Researcher: The target is the late blight resistance protein-like protein R1A-3 from Forsythieae, a plant group, and the sequence shown may be only one domain of it. The binder is a nanobody. Here are the two starting sequences.
Target: MSPNTALVSLFIFDSVLDDLMHLINNNSDRIVDVNDQIVMLHEELMLLGSSVTDIAVQQEAGHEDILIRAVDIAYEVEYVINSFPPVWYLTLRLPQLIEKIQLIRMSILEIKNKIYVAGVPRTFKISR
Starting nanobody: QVQLQESGGGLVQAGGSLRVSCAASGRTISDYTMAWFRQAPGKEREFLAAMTRAGVTLYGDSVRGRFTISRDYAKNSVDLQLDGLRPEDTAVYYCAARTEPGFLSKEESYDYWGQGTQVTVSS

Backbone model:
């Protein structure tokens, strides 16, 4: 996946975040037992989208796999919530989705930490 | 690291209103999930309200419909409007902040705390 294709695919995050807000606002009585989990999913996905956007605009090699996984989880969330599932299904799937997002965010944090630690270009360090 | 300072507490008659404010310094509130808790003498700290960075709100059952959380980005503050006050609302009111996701209603989810402001409701 090219960086430009990845950037276009990132619009899925805005769509899914909007769908989550509609679920929270329009279904509060139905989802009361999972409301905290849905709010947490919204927070996790928002942070993931922001982090993925930051990585994508930097255009460094080796990041395409993490971008694909992040877009895939966003589509998975979209699929789950747009089926208007019963609450028992949300109780099953929400912890799984949250965990997947957290793992991807951890991987992105590791990439960012390596970038900041190695911020001096290698040619400058090697030439001295 | 964000530093939090509550203000606006005081003495008010039952049925009255107060607005408590949490001024943040060192960092902008736009990066934080913000919450309000309270603690009466001899009681555990009680969740009142929170707002995520994206504006999603949650209220404690005892205050839903009476309290309203809001952000003032110009003042870099998070406010809690307290309406329909009762003597049992008497407590120290605390502001809290965090950056990482977690359950909004759990005090252990928050990393930064103010020193609190006293609200006293007389009958």
């Amino acid at each position: 996946m090219s960086p430009n294709t990845a950037l276009v695919s990132l619009f899925i995050f805005d769509s899914v975040l909007d769908d989550l807000m509609h679920l929270i606002n329009n279904n509060s009585d139905r989802i009361v037992d999972v409301n905290d989990q849905i709010v947490m999913l919204h927070e996790e996905l928002m942070l993931l989208g922001s982090s993925v956007t930051d990585i994508a605009v930097q255009q460094e090699a080796g990041h395409e796999d993490i971008l694909i996984r992040a877009v895939d989880i966003a589509y998975e969330v979209e699929y789950v919530i747009n089926s208007f599932p019963p609450v028992w299904y949300l109780t099953l799937r929400l912890p799984q989705l949250i965990e997947k997002i957290q793992l991807i965010r951890m991987s992105i944090l590791e990439i960012k930490n390596k970038i900041y630690v190695a911020g001096v270009p290698r040619t400058f360090k090697i030439s001295r | 690291q964000v530093q939090l300072q509550e203000s606006g507490g005081g003495l008010v008659q039952a049925g009255g209103s107060l607005r408590v404010s949490c001024a943040a310094s060192g960092r902008t509130i736009s990066d934080y999930t913000m919450a309000w808790f309270r603690q009466a003498p001899g009681k555990e700290r009680e969740f009142l309200a929170a707002m995520t960075r994206a504006g999603v709100t949650l209220y404690g059952d005892s205050v839903r419909g009476r309290f309203t959380i809001s952000r003032d980005y110009a003042k870099n503050s998070v406010d809690l409007q307290l309406d329909g006050l009762r003597p049992e609302d008497t407590a120290v009111y605390y502001c809290a902040a965090r950056t990482e996701p977690g359950f909004l209603s759990k005090e252990e989810s928050y990393d930064y705390w103010g020193q609190g402001t006293q609200v006293t409701v007389s009958s």

Modeller: Residue numbers simply count along each chain, with no antibody scheme. The structures and the binding outcomes discussed here all come from computation; nothing has been measured in a laboratory.

Researcher: What does the site look like?

Modeller: It is mostly helical. Between the target's Asp36 and Leu47, acidic residues (Asp36, Glu43, Glu44) alternate with greasy ones (Val39, Met40, Met46, Leu47), and the target's Met21 and Arg105 lie close by. In the starting model, the binder's CDR3 covers much of this surface: Arg98 and Glu100 form salt bridges with the target's Glu43 and Arg105, while Pro101, Phe103 and Leu104 make packing contacts. Thr33 in CDR1 hydrogen-bonds to the target's Glu43, and CDR2 adds Thr52, Arg53 and Val56. This design is the first reference.

Researcher: The first round changes a CDR3 aromatic that lies against the target's Asp36 and Gln37. What does F103L do?

Modeller: It is expected to be a stronger binder, so it becomes the reference. Leu103 keeps the contacts with the target's Asp36 and Gln37 and adds Met40. The likely reason is that a smaller, flexible aliphatic side chain suits the nonpolar methionine.

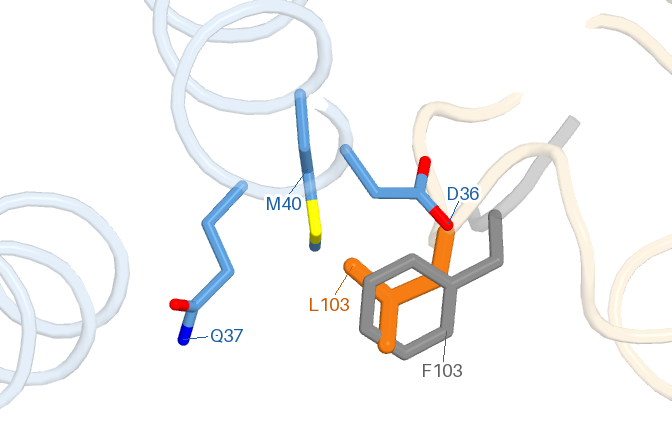
F103L in close-up, with the old side chain in gray, the new one in orange and the target's Asp36, Gln37 and Met40 in blue. Dashes in these pictures mark polar contacts in a single prediction; some don't hold up in repeat predictions, and the text doesn't count them.

Researcher: Next door, Gly102 sits near the target's Met40 and Glu43 with hardly any contact. What about G102I?

Modeller: This mutation is predicted to diminish binding severely, and the reference stays. The model can no longer place the complex with confidence, so no new contacts can be read. Glycine has no side chain, and there is probably little room here for a branched one.

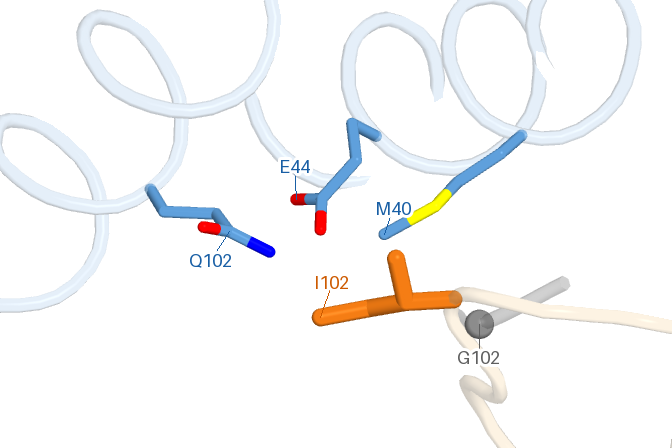
G102I laid onto the earlier design's pose, near the target's Met40, Glu44 and Gln102.

Researcher: Pro101 in CDR3 packs against the target's Glu43, Glu44 and Leu47. How does P101R fare?

Modeller: The modelled interface deteriorates badly, and the mutation is dropped. Proline's packing gives way to an uncertain pose. Arginine could in principle attract the two glutamates, but its long, charged side chain is probably a poor substitute for a compact, nonpolar ring.

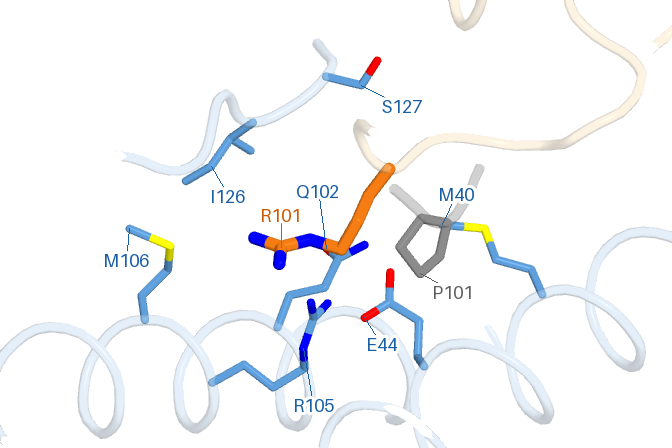
P101R in close-up, with the target's Met40, Glu44, Gln102 and Arg105 among the residues drawn.

Researcher: Ser105, also in CDR3, hydrogen-bonds to the target's Asp36 through both its backbone and its side chain. What happens with S105G?

Modeller: It is predicted to be highly damaging, so Ser105 stays. The backbone hydrogen bond to the target's Asp36 survives, but the side-chain one is gone, because glycine has no hydroxyl. That loss is the likeliest visible cause.

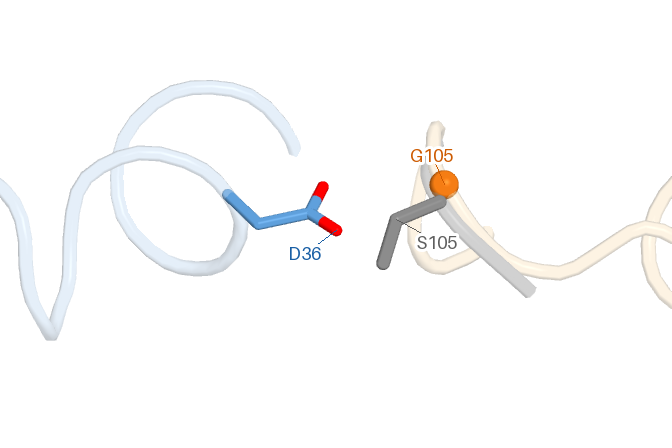
S105G in close-up, beside the target's Asp36.

Researcher: Now a pair, T52M/L103N. Thr52 in CDR2 packs on the target's Glu43, and Leu103 lies on Asp36, Gln37 and Met40. What is the result?

Modeller: The pair is expected to be a far weaker binder, and the reference holds. Neither new residue has a reliable placement. Asparagine is polar and probably suits the target's Met40 less well than leucine does, but the round can't divide the blame between the two mutations.

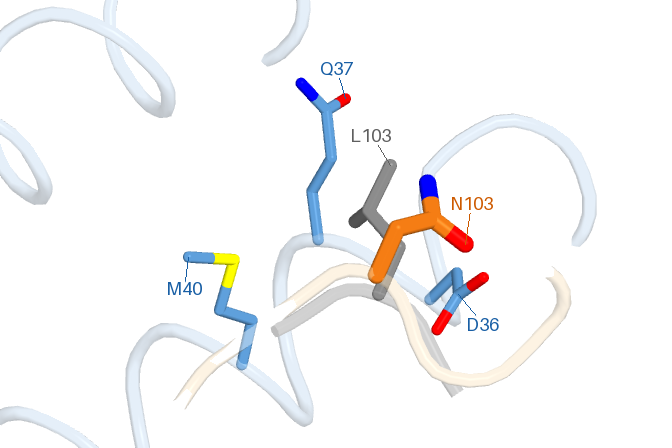
L103N from the T52M/L103N pair, laid onto the earlier pose near the target's Asp36, Gln37 and Met40.

Researcher: Arg98 in CDR3 holds a salt bridge with the target's Glu43. What does R98T do?

Modeller: It is predicted to be tolerated, with binding about unchanged, so the reference is kept. Thr98 makes no lasting contact. The binder's Arg53 takes over the salt bridge with the target's Glu43, while the binder's Glu100 loses its own with Arg105. The replacement charge from Arg53 may be what offsets the losses.

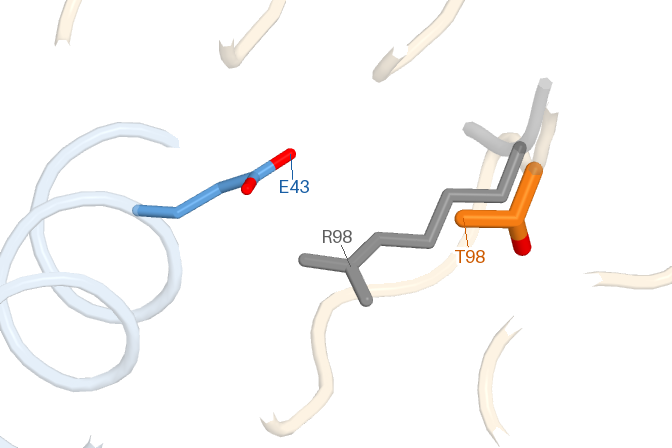
R98T in close-up, beside the target's Glu43.

Researcher: The next round is G102L/L104K. Leu104 packs on the target's Val39, and its backbone hydrogen-bonds to Asp36. How does the pair do?

Modeller: It is predicted to destabilize the complex strongly, and it is rejected. No trustworthy pose remains. Leucine puts bulk where glycine had none, as G102I did, and lysine puts a charge where a greasy side chain met the target's Val39. Either could be responsible.

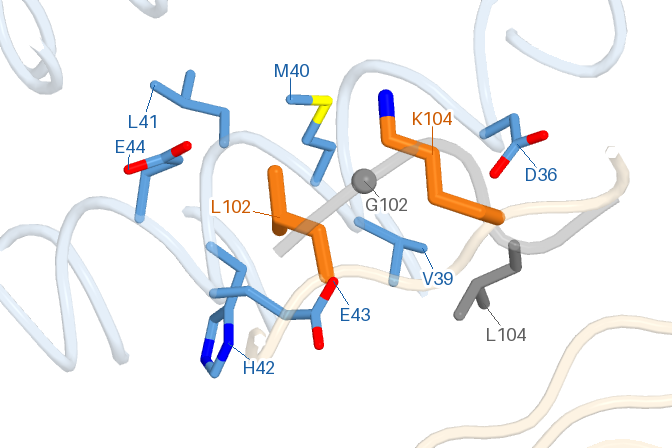
G102L/L104K laid onto the earlier pose, with the target's Asp36, Val39, Met40 and Glu43 among the residues drawn.

Researcher: What about P101V/G102F, two neighbours in CDR3?

Modeller: The modelled interface again deteriorates sharply, and the reference stands. The proline's contacts with the target's Glu43, Glu44 and Leu47 can't be recovered from the uncertain model. Phenylalanine is another large side chain at 102, which fits the idea of a crowded spot, though the part played by valine remains unknown.

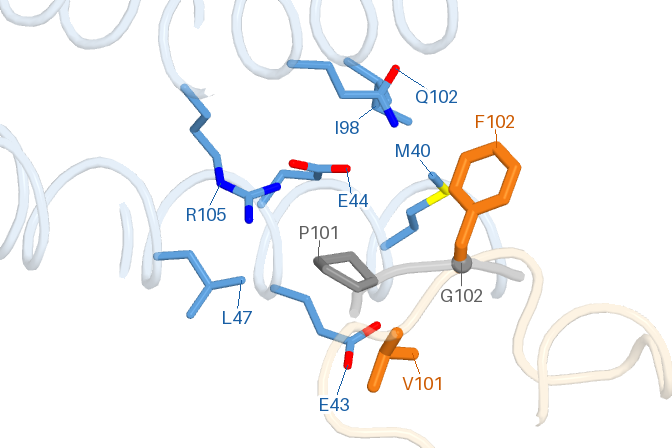
P101V/G102F laid onto the earlier pose, with the target's Met40, Glu43, Glu44 and Leu47 among the residues drawn.

Researcher: And L104F/S105N, at the two positions that hydrogen-bond to the target's Asp36?

Modeller: This pair is expected to be a weaker binder, though the drop is smaller than in most of the failures so far. It isn't carried forward. Phe104 packs on the target's Val39 and Met40, and the binder's Leu58 gains Val39. Against that, both positions lose their hydrogen bonds to Asp36, and Leu103 loses its packing on Asp36 and Gln37. The lost polar contacts probably outweigh the added greasy ones.

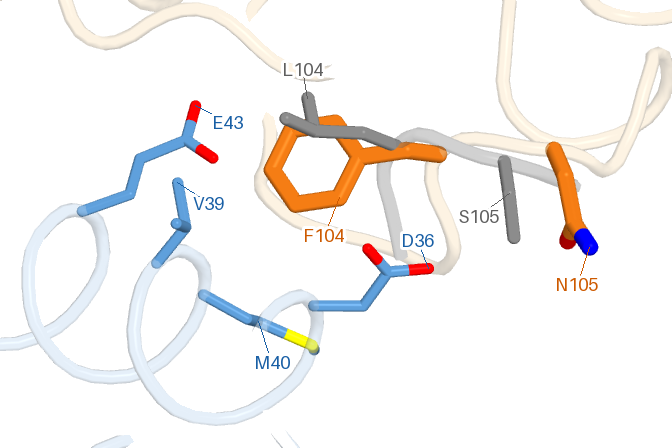
L104F/S105N in close-up, with the target's Asp36, Val39, Met40 and Glu43.

Researcher: What does G102P/L103G give?

Modeller: Binding is predicted to diminish greatly, so the reference is unchanged. The pose is unreliable. Glycine at 103 removes the side chain that covered the target's Asp36, Gln37 and Met40, and proline is a rigid replacement for flexible Gly102. The two effects can't be separated here.

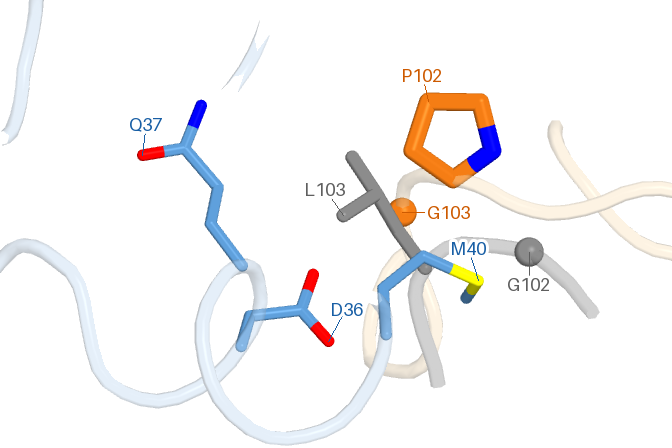
G102P/L103G in close-up, beside the target's Asp36, Gln37 and Met40.

Researcher: The same proline comes with a different partner in R98L/G102P. What is the outcome?

Modeller: It is predicted to be very damaging, and neither mutation is kept. Arg98's salt bridge with the target's Glu43 can't be traced in the uncertain model. R98T showed that this arginine can be replaced, so the proline is the stronger suspect, but leucine is a different side chain and the round doesn't settle it.

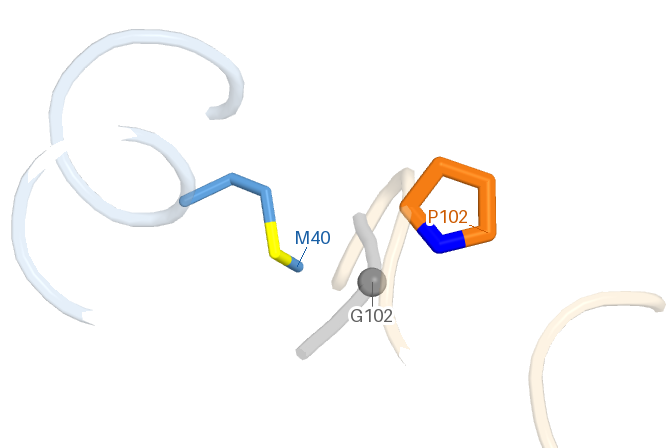
G102P from the R98L/G102P pair, beside the target's Met40.

Researcher: Then T33S/R98L. Thr33 in CDR1 hydrogen-bonds to the target's Glu43, the same residue that Arg98 reaches. What changes?

Modeller: The pair is predicted to boost binding, and both mutations enter the reference. Ser33 keeps only a marginal contact with the target's Glu43 and Leu98 has no steady one, while the binder's Arg53 forms a salt bridge with Glu43. Leu104 loses its packing on Val39. The contacts don't fully explain the gain, since R98T brought the same Arg53 salt bridge without improvement.

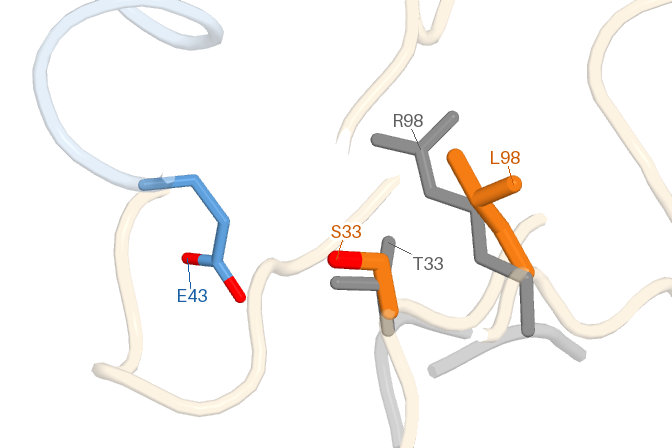
T33S/R98L in close-up, beside the target's Glu43.

Researcher: From that reference, what about E100L/L103F? Glu100 has a salt bridge with the target's Arg105, and the second mutation restores the original Phe103.

Modeller: It is expected to be a much weaker binder, and the reference stays. No confident placement remains. The starting design was modelled well with Phe103, so losing the negative charge opposite the target's Arg105 is the likelier problem, though the pair doesn't prove it.

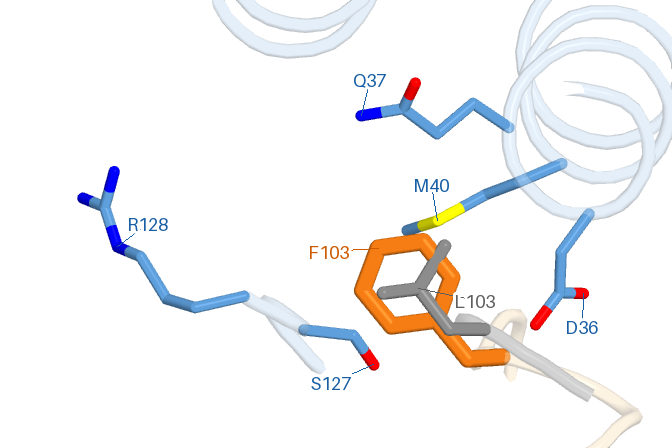
L103F from the E100L/L103F pair, with the target's Asp36, Gln37, Met40 and Arg128 among the residues drawn.

Researcher: R53E/P101S reverses the charge on Arg53, which bridges to the target's Glu43 and packs on Met46. How does it rank?

Modeller: The complex is predicted to be strongly destabilized, and the pair is discarded. Its pose can't be trusted. Glutamate would probably repel the target's Glu43, while serine gives up proline's nonpolar ring. The round can't say which matters more.

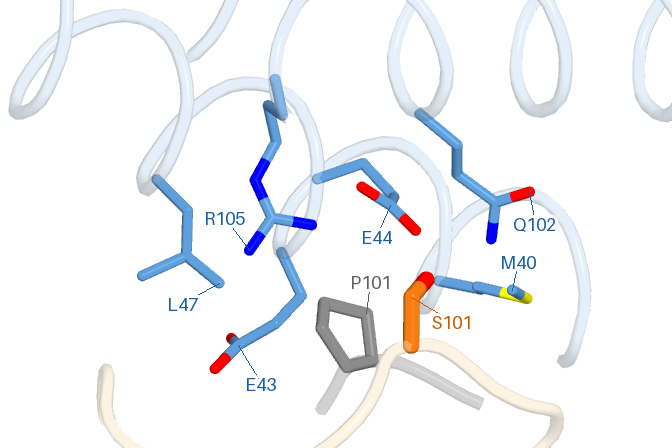
P101S from the R53E/P101S pair, laid onto the earlier pose, with the target's Glu43, Glu44 and Leu47 among the residues drawn.

Researcher: And R53P on its own?

Modeller: It is predicted to be neutral, so the reference remains. Pro53 loses the salt bridge with the target's Glu43 and the packing on Met46, keeping only a faint contact with Glu43. That salt bridge therefore seems to add little to the prediction.

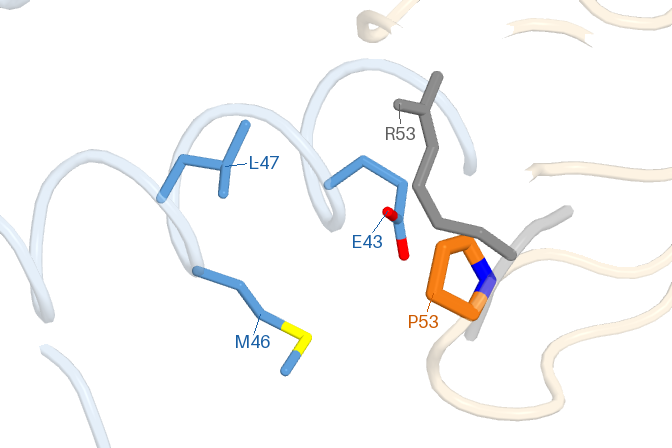
R53P in close-up, beside the target's Glu43, Met46 and Leu47.

Researcher: The next round is A54S/S109N. Ala54 in CDR2 packs on the target's Met46, while Ser109 in CDR3 has no steady contact. What is predicted?

Modeller: The pair is predicted to be advantageous, and both mutations join the reference. Ser54 still packs on the target's Met46, and Asn109 still makes no steady contact. Nothing in these contacts explains the improvement, and neither mutation can claim it alone.

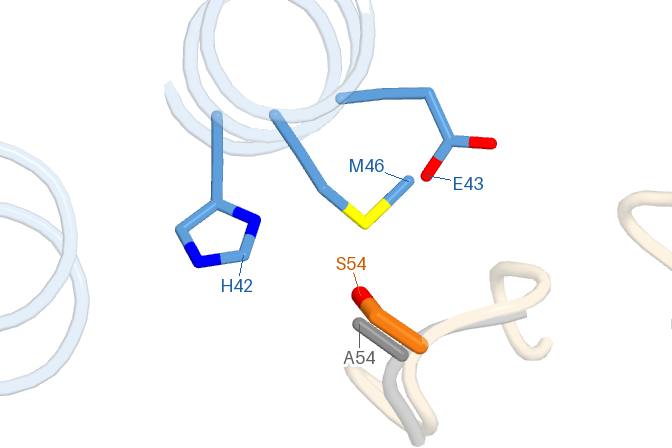
A54S from the A54S/S109N pair, beside the target's His42, Glu43 and Met46.

Researcher: What about L58Y/P101S? Leu58 in CDR2 packs on the target's Asn35 and Asp36.

Modeller: The pair is expected to be a far weaker binder, and it is not adopted. The model loses confidence in the pose. Serine is smaller and more polar than proline, which may weaken the packing on the target's Leu47, but tyrosine at 58 could also be at fault.

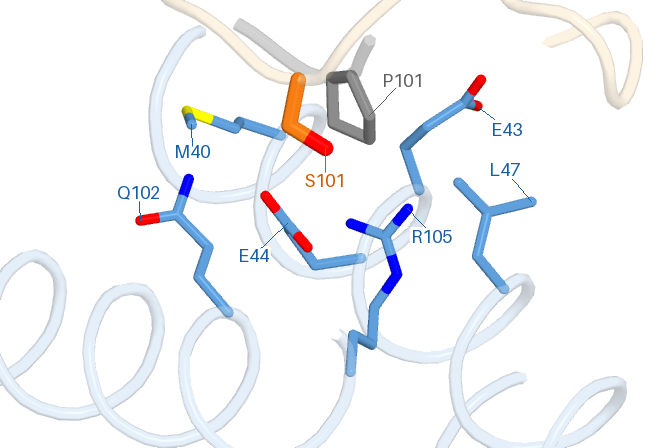
P101S from the L58Y/P101S pair, laid onto the earlier pose, with the target's Glu43, Glu44 and Leu47 among the residues drawn.

Researcher: Which design comes out best overall?

Modeller: The one carrying T33S, A54S, R98L, F103L and S109N. It is predicted to bind much more strongly than the starting design, with a confidently modelled interface.
Final nanobody: QVQLQESGGGLVQAGGSLRVSCAASGRTISDYSMAWFRQAPGKEREFLAAMTRSGVTLYGDSVRGRFTISRDYAKNSVDLQLDGLRPEDTAVYYCAALTEPGLLSKEENYDYWGQGTQVTVSS

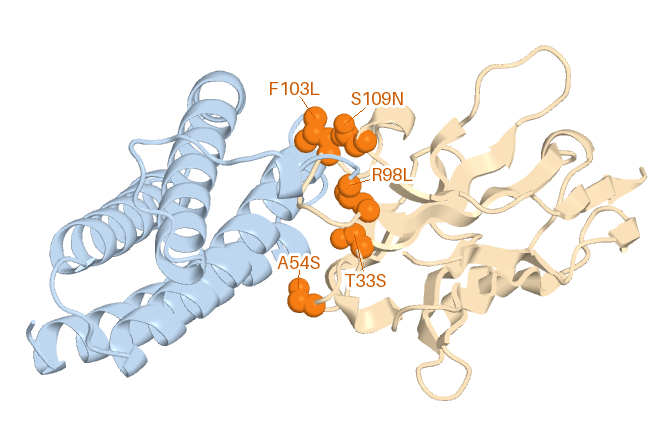
The whole final complex, with the target in pale blue, the binder in pale orange and the changed side chains as orange spheres.

Researcher: So what does this target want from a binder?

Modeller: The predictions favor a compact CDR3 centred on residues 100 to 105. They favor proline at 101, against the target's Glu43, Glu44 and Leu47: arginine fails alone, and valine and serine fail in pairs. At 102 they favor glycine, since isoleucine fails alone and every other replacement fails in company. Leucine is preferred to phenylalanine at 103, over the target's Asp36, Gln37 and Met40.

Serine at 105 is favored for its hydrogen bonds to the target's Asp36. Leu104 adds a backbone hydrogen bond to the same residue, and its replacements did poorly, though only in pairs. Glu100 is worth keeping opposite the target's Arg105, with some doubt: R98T lost that salt bridge at no predicted cost.

In CDR2, Val56 packs on the target's Met21, Val39 and His42 but was never varied, and Leu58 was changed only in a failing pair. Position 53 looks flexible, since arginine and proline rank alike; glutamate there is a risk, tested only beside P101S. Arg98 also appears replaceable.

What the predictions advise against is bulk at 102, loss of the proline at 101, and loss of the serine side chain at 105. They also suggest that an extra salt bridge to the target's Glu43 matters less than a well-fitted CDR3.